Client: The target is a sulfurtransferase from an Actinomycetes bacterium, possibly just one domain.

Target sequence: MTGEELAGRIEQGTVTVLDVRSRDEFSGEAGYPCDPRQGHIPGAAHLEWSDLYAGEGRPHAAGTIRRLLAERGIDAERPIVAYCHSGQRSEFAVVALRSAGLEAENYEGSWHEWSRRDES

Starting nanobody: QVQLQESGGGLVQAGGSLRLTCALSERSLKIFAMGWFRQPPGKEREFVASLIWVLGRTHYTDSVKGRFTISRDNAENTLYLQMNSLKTEDTAVYYCAAREGEGVEEPEYYDYWGQGTQVTVSS

In silico complex, binder last:
């Protein structure tokens, strides 16, 4: 989906936005210096993509994934839109979320695109 | 703690081939991308190739496309660089590197480095 589509769905309250980067990227303490801003999409929840996996290519079982989301207060009754910096880590997060029976999509533009948006 | 060790360097005639190996001491799920860099004599370290570990997705600098192949072996925790049709300008110390984010060409974003292996291509 595009950043414009995502911004519209956030405004309408129709999706759960999930930042799957590191905690420091989410907080804005780390990131790619080439980006004009550091931080996260407003209202996004955080869960590092690797926490969804028990091993390489092996997502946690559905019950475990649902428990992880619940423990962090992440609303899984709505479609989840996952993002990272450039859409690659979040591609893996979407695979894991879908393996648990959740509705999930990848925001391919991710923080690289979002941080370049005009917010005026 | 992830440690990287390169091997397979040496002296080779132009047009020849070498295969570099990078052994990982352990695999962390947080390591997302790995790469090969090289430092030619008197120059700064430059990007050669990168690989997204789980996907096997690759990226190459233009000067090595079609000649070099980056690959990995999950069972052996090993990254490879197959170098074919070697040229004298490929002479450098080759480094293996790893990071927790997406693959990038800038060496300053890589968190883990090997000690390097010398490749010398003679005319």
């Amino acid at each position: 989906m595009t950043g414009e589509e995502l911004a519209g769905r956030i405004e309408q309250g129709t999706v759960t936005v999930l930042d799957v980067r590191s905690r420091d990227e989410f907080s804005g303490e780390a990131g790619y210096p080439c980006d004009p801003r550091q931080g996260h999409i407003p209202g996004a929840a955080h869960l590092e993509w690797s926490d969804l996996y028990a091993g390489e290519g092996r997502p946690h079982a559905a019950g475990t994934i649902r428990r992880l989301l619940a423990e962090r207060g992440i609303d899984a009754e709505r479609p989840i839109v996952a993002y990272c910096h450039s859409g690659q880590r979040s591609e893996f997060a979407v695979v894991a979320l879908r393996s648990a029976g959740l509705e999930a999509e990848n925001y391919e533009g991710s923080w690289h695109e979002w941080s370049r948006r005009d917010e005026s | 703690q992830v440690q990287l060790q390169e091997s397979g360097g040496g002296l080779v005639q132009a047009g020849g081939s070498l295969r570099l190996t990078c052994a990982l001491s352990e695999r962390s799920l947080k390591i997302f991308a790995m790469g090969w860099f090289r430092q030619p004599p008197g120059k700064e370290r430059e990007f050669v190739a990168s690989l997204i570990w789980v996907l096997g997705r690759t990226h190459y600098t233009d000067s090595v496309k079609g000649r070099f192949t980056i690959s990995r072996d999950n069972a052996e925790n090993t990254l490879y660089l197959q170098m074919n049709s070697l040229k004298t300008e490929d002479t450098a110390v080759y480094y293996c590197a790893a990071r927790e984010g997406e693959g990038v060409e800038e060496p300053e974003y890589y968190d883990y480095w090997g000690q390097g292996t010398q490749v010398t291509v003679s005319s």

Where is the site?

Consultant: It spans helical target residues, including Trp49, Gln88, Arg89 and Phe92, and loops carrying Tyr32, Tyr53 to Gly57, and Cys84 to Gly87. Numbering is sequential, even for the nanobody. All structures and binding changes here are computed, with no measurement to confirm them.

Client: How does the binder variant with p.Glu102Asp and p.Tyr109Lys stack up against the starting baseline?

Consultant: Roughly level in predicted binding. Neither design has a reliable pose to explain these CDR3 edits, and the baseline stays.

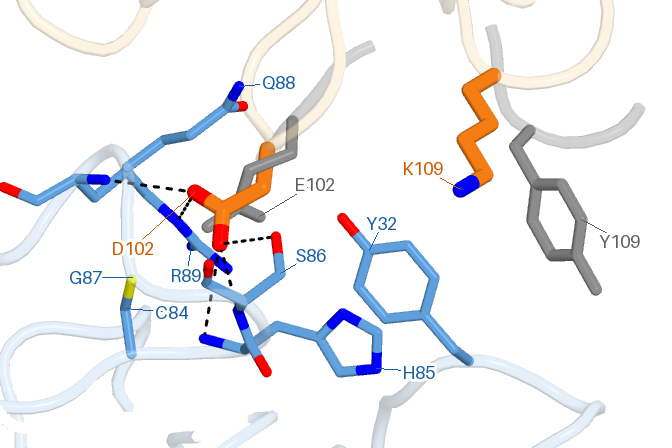
Binder edits p.Glu102Asp and p.Tyr109Lys with target Tyr32 and Cys84 to Arg89, old side chains gray, new ones orange and target residues blue. Each close-up shows one of several predicted models, with close polar atoms joined by dashes; the description keeps to bonds found in a majority of the models.

Client: Do p.Val54Pro and p.Tyr109Lys make a weaker binder?

Consultant: Yes, predicted weaker. Proline restricts the CDR2 backbone, but the pose is too uncertain to suggest a cause.

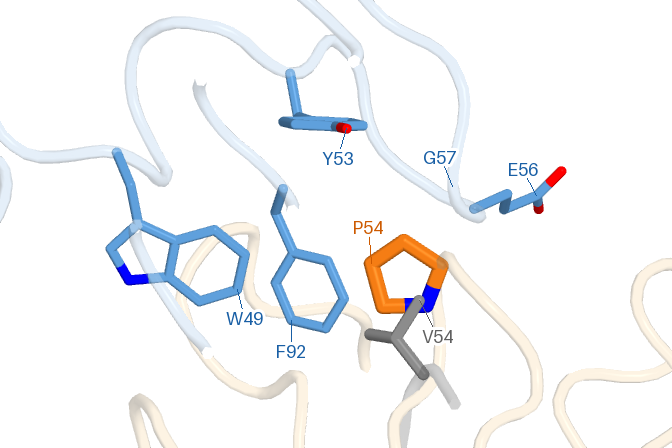
Edit p.Val54Pro with target Trp49, Tyr53 and Phe92.

Client: Describe the affinity change from p.Val54Pro, p.Glu102Asp and p.Tyr109Lys together.

Consultant: Predicted affinity falls. Shortening the acid doesn't rescue the previous pair, and the docking remains unsettled.

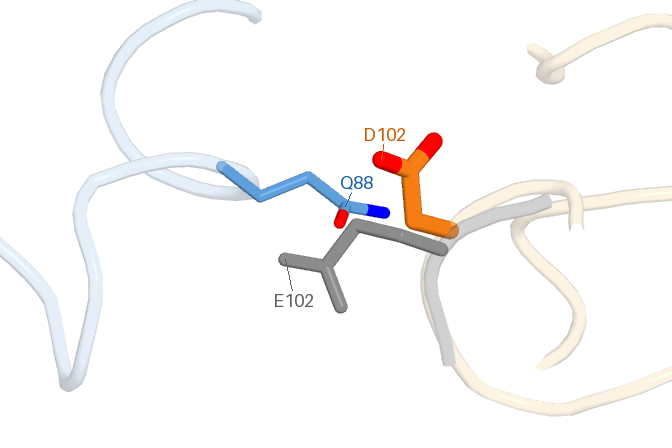
Edit p.Glu102Asp with target Gln88, the old binder overlaid on the new pose.

Client: Following p.Trp53His, p.Gly101Thr and p.Glu102Gln, how does the binder compare?

Consultant: It is predicted to bind worse. It gives up a large ring, a flexible glycine and a charge, but no trustworthy pose shows which matters.

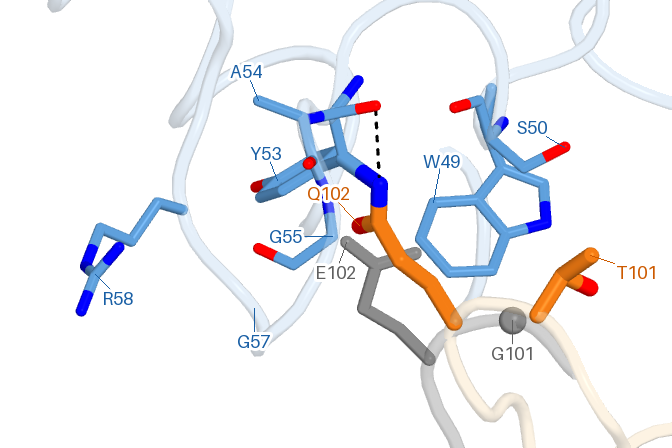
Edits p.Glu102Gln and p.Gly101Thr with target Trp49, Ser50 and Tyr53, the old binder overlaid on the new pose.

Client: After p.Ser28Asn and p.Val54Pro, does binding go down?

Consultant: No, predicted binding goes up, and this becomes the baseline. A credible pose emerges, with binder Pro54 against target Trp49 and Phe92, aromatic faces that suit its nonpolar ring. Asn28, in CDR1, makes no lasting contact. Since proline appears in the earlier setbacks too, it cannot take sole credit.

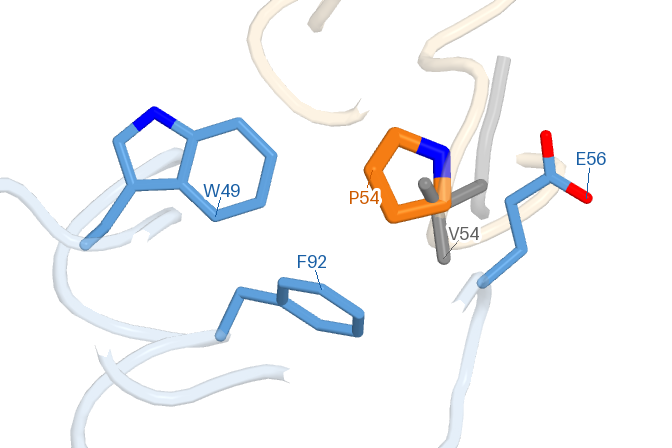
Edit p.Val54Pro with target Trp49, Glu56 and Phe92.

Client: With p.Phe32Asn, p.Leu55Ile and p.Glu102Asp, would the complex be more or less stable?

Consultant: About equally stable in the model, so the baseline stays. Binder Asn32, in CDR1, keeps target Trp49 and Phe92 but loses Gln88 and Arg89, while Ile55 meets Phe92 as leucine does. Asp102 retains the salt bridge to target Arg89 and adds hydrogen bonds, so gains and losses may cancel.

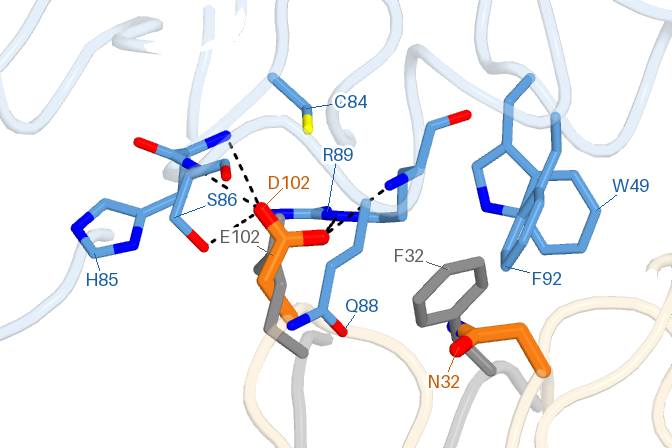
Edits p.Glu102Asp and p.Phe32Asn with target Trp49, Arg89 and Phe92.

Client: How does p.Arg99Leu with p.Tyr109Lys stack up?

Consultant: Far ahead in predicted binding, making it the baseline. In CDR3, Leu99 gives up arginine's hydrogen bond to target Tyr32, and Lys109 lies against Tyr32 where tyrosine meets Pro33. Elsewhere, binder Pro54 gains target Tyr53, and Leu55 gains Val95 and a backbone hydrogen bond with Gly57. Better seating of CDR2 may explain the advance.

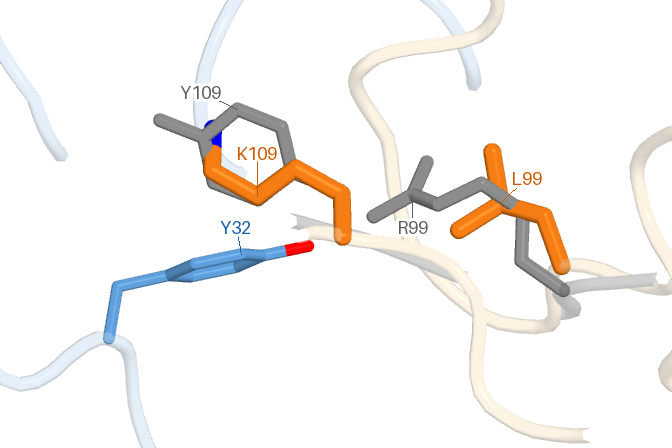
Edits p.Tyr109Lys and p.Arg99Leu with target Tyr32, the old binder overlaid on the new pose.

Client: Do p.Pro54Glu and p.Gly101His weaken the binder?

Consultant: Yes, it is predicted to be far weaker. Binder Glu54 takes over Leu55's backbone bond to target Gly57 but loses proline's packing on Trp49, Tyr53 and Phe92. A charge probably suits that aromatic patch poorly. His101's fuller contact with target Glu25, Tyr32 and Arg89 doesn't make up for it.

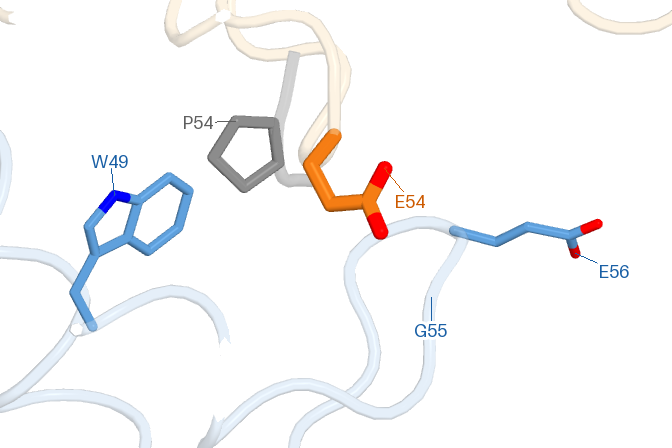
Edit p.Pro54Glu with target Trp49, Gly55 and Glu56, the old binder overlaid on the new pose.

Client: Describe the change from p.Leu29Phe, p.Glu102Asp and p.Glu106Asp.

Consultant: Predicted affinity rises, and all three carry forward. Like glutamate, binder Asp102 pairs with target Arg89 and hydrogen-bonds to the His85 to Gly87 backbone, but it also nestles against Ser86. Phe29 only grazes the target, and Asp106 has no stable contact. Binder Trp53 gains target Trp49, and Val104 gains Gln88. The fit may be closer, though no edit is isolated.

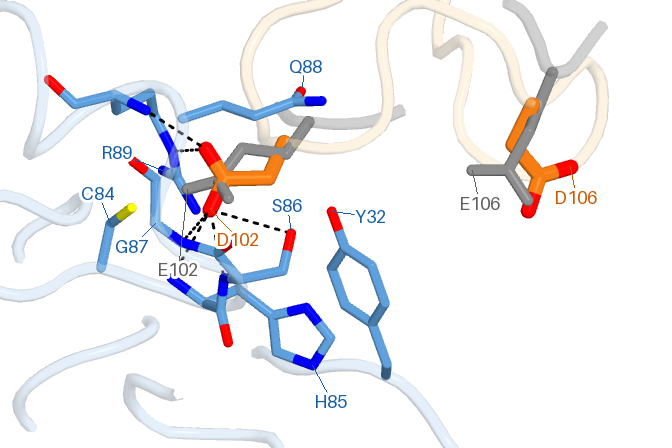
Edits p.Glu102Asp and p.Glu106Asp with target Tyr32 and Cys84 to Arg89.

Client: Following p.Pro54Ser and p.Gly103Met, how does it compare?

Consultant: It is expected to bind worse. Binder Ser54 keeps only target Phe92, and neighboring Trp53 loses Trp49, Gly55 and Gly57. Met103 makes the same backbone bond to target Gln88 as glycine, so looser CDR2 packing is the likelier cause.

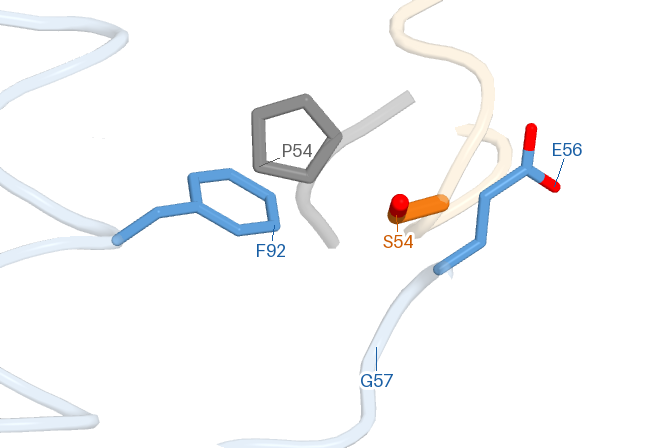
Edit p.Pro54Ser with target Glu56, Gly57 and Phe92, the old binder overlaid on the new pose.

Client: After p.Phe32Asn, p.Leu55Ile and p.Leu99Gly, does binding go down?

Consultant: Yes, sharply, in the prediction. Binder Asn32 hydrogen-bonds to target Gln88 but loses Arg89. Ile55 keeps only Phe92, surrendering Tyr53, Pro59, Val95 and the Gly57 bond. Those two edits seem tolerated earlier, when Leu55 has less to lose. Gly99, like leucine, has no steady target contact but might loosen CDR3.

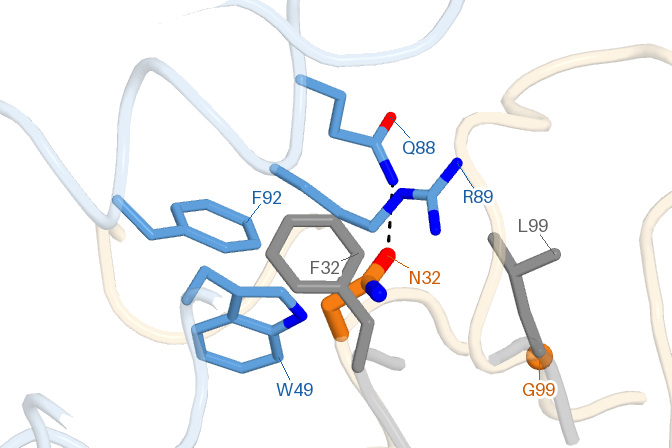
Edits p.Phe32Asn and p.Leu99Gly with target Trp49, Gln88, Arg89 and Phe92.

Client: Would p.Phe29Ile, p.Pro54Ala and p.Glu100Asn make the complex more or less stable?

Consultant: Much less stable in the model, with no dependable pose. In the baseline, binder Phe29 and Glu100 merely brush the target, so losing Pro54's aromatic packing is a plausible, unproven cause.

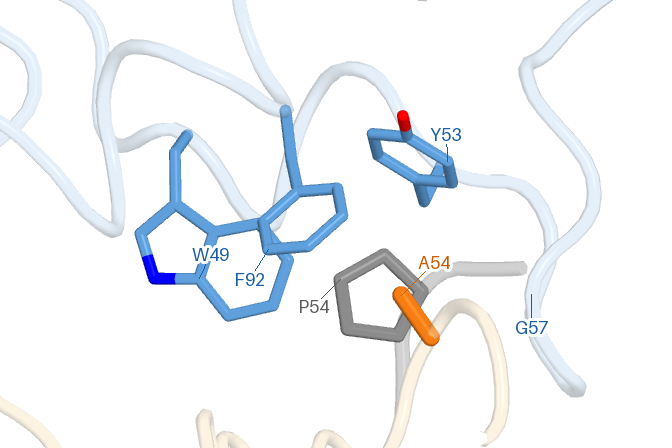
Edit p.Pro54Ala with target Trp49, Tyr53 and Phe92.

Client: How does the variant with p.Phe32Trp, p.Trp53Gln and p.Lys109Asp stack up?

Consultant: Far behind in predicted binding. Binder Trp32 keeps phenylalanine's partners and adds a hydrogen bond to target Gln88, and Asp109 still meets Tyr32. However, binder Trp53 covers target Trp49, Tyr53, Ala54, Gly55 and Gly57, whereas Gln53 just skims Glu56. That surface probably needs a broad ring.

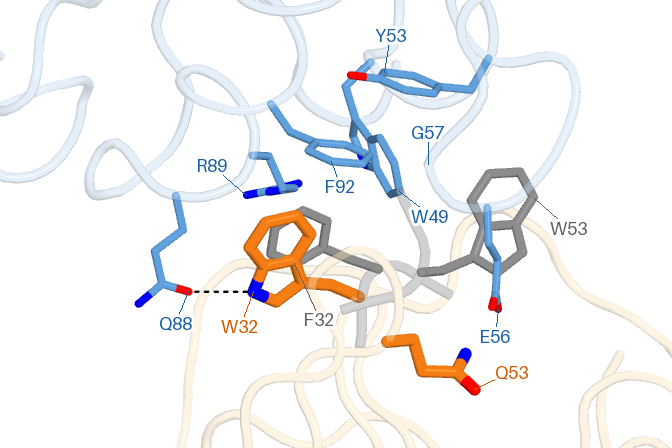
Edits p.Phe32Trp and p.Trp53Gln with target Trp49, Tyr53 and Gln88.

Client: Do p.Phe29Arg and p.Asp102Val make a weaker binder?

Consultant: Yes, far weaker by prediction, and the pose becomes unreliable. Valine's side chain can neither pair with target Arg89 nor accept the loop's hydrogen bonds. That likely outweighs replacing the peripheral binder Phe29, though the edits aren't separated.

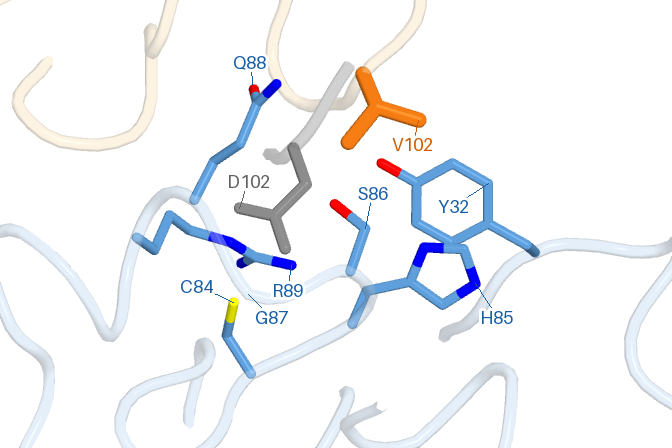
Edit p.Asp102Val with target Tyr32 and Cys84 to Arg89.

Client: Describe the change from p.Pro54Val, p.Asp102Glu and p.Lys109Tyr.

Consultant: Predicted affinity falls steeply with these reversions. Binder Glu102 keeps the salt bridge, and Tyr109 still meets target Tyr32. Val54 gains target Gly57 but loses Phe92, while binder Trp53 loses Trp49, Gly55 and Gly57. Proline may help hold its neighbor in place.

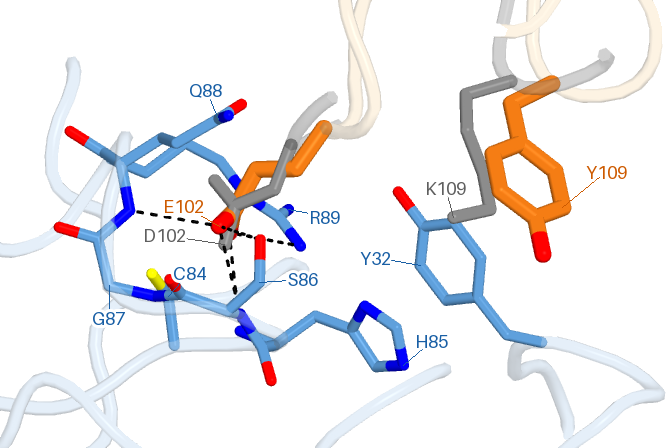
Edits p.Asp102Glu and p.Lys109Tyr with target Tyr32 and Cys84 to Arg89.

Client: Which design is best overall?

Consultant: The one combining p.Ser28Asn, p.Leu29Phe, p.Val54Pro, p.Arg99Leu, p.Glu102Asp, p.Glu106Asp and p.Tyr109Lys. It has a confident modelled interface and far better predicted binding than the start.

Final sequence: QVQLQESGGGLVQAGGSLRLTCALSERNFKIFAMGWFRQPPGKEREFVASLIWPLGRTHYTDSVKGRFTISRDNAENTLYLQMNSLKTEDTAVYYCAALEGDGVEDPEKYDYWGQGTQVTVSS

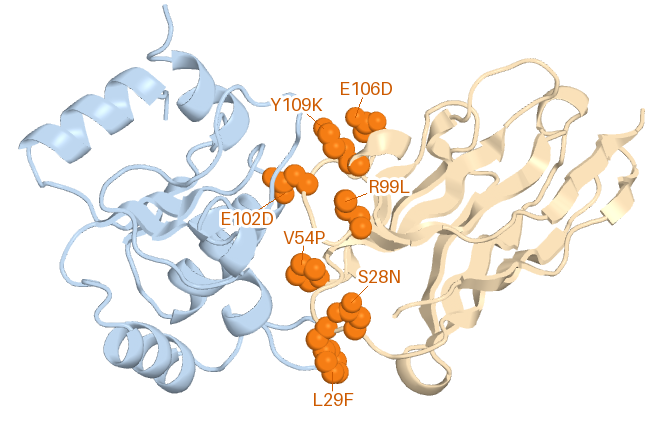
The final complex, target pale blue and binder pale orange, with side chains that differ from the start as orange spheres.

Client: What does this target want from a binder?

Consultant: The predictions favor two anchors. One is nonpolar: binder Phe32, Trp53, Pro54 and Leu55 over the patch around target Trp49, Tyr53 and Phe92. The other is an acid at binder position 102, perhaps preferably aspartate, engaging target Arg89 and the His85 to Gly87 backbone.

Leu99 with Lys109 is also favored. Binder Lys30 and Arg57 form salt bridges to target Glu48 and Glu91, though neither is varied. With the caution that edits always come in groups, the predictions argue against removing the acid at 102, shrinking Trp53, or replacing Pro54 once CDR2 is seated.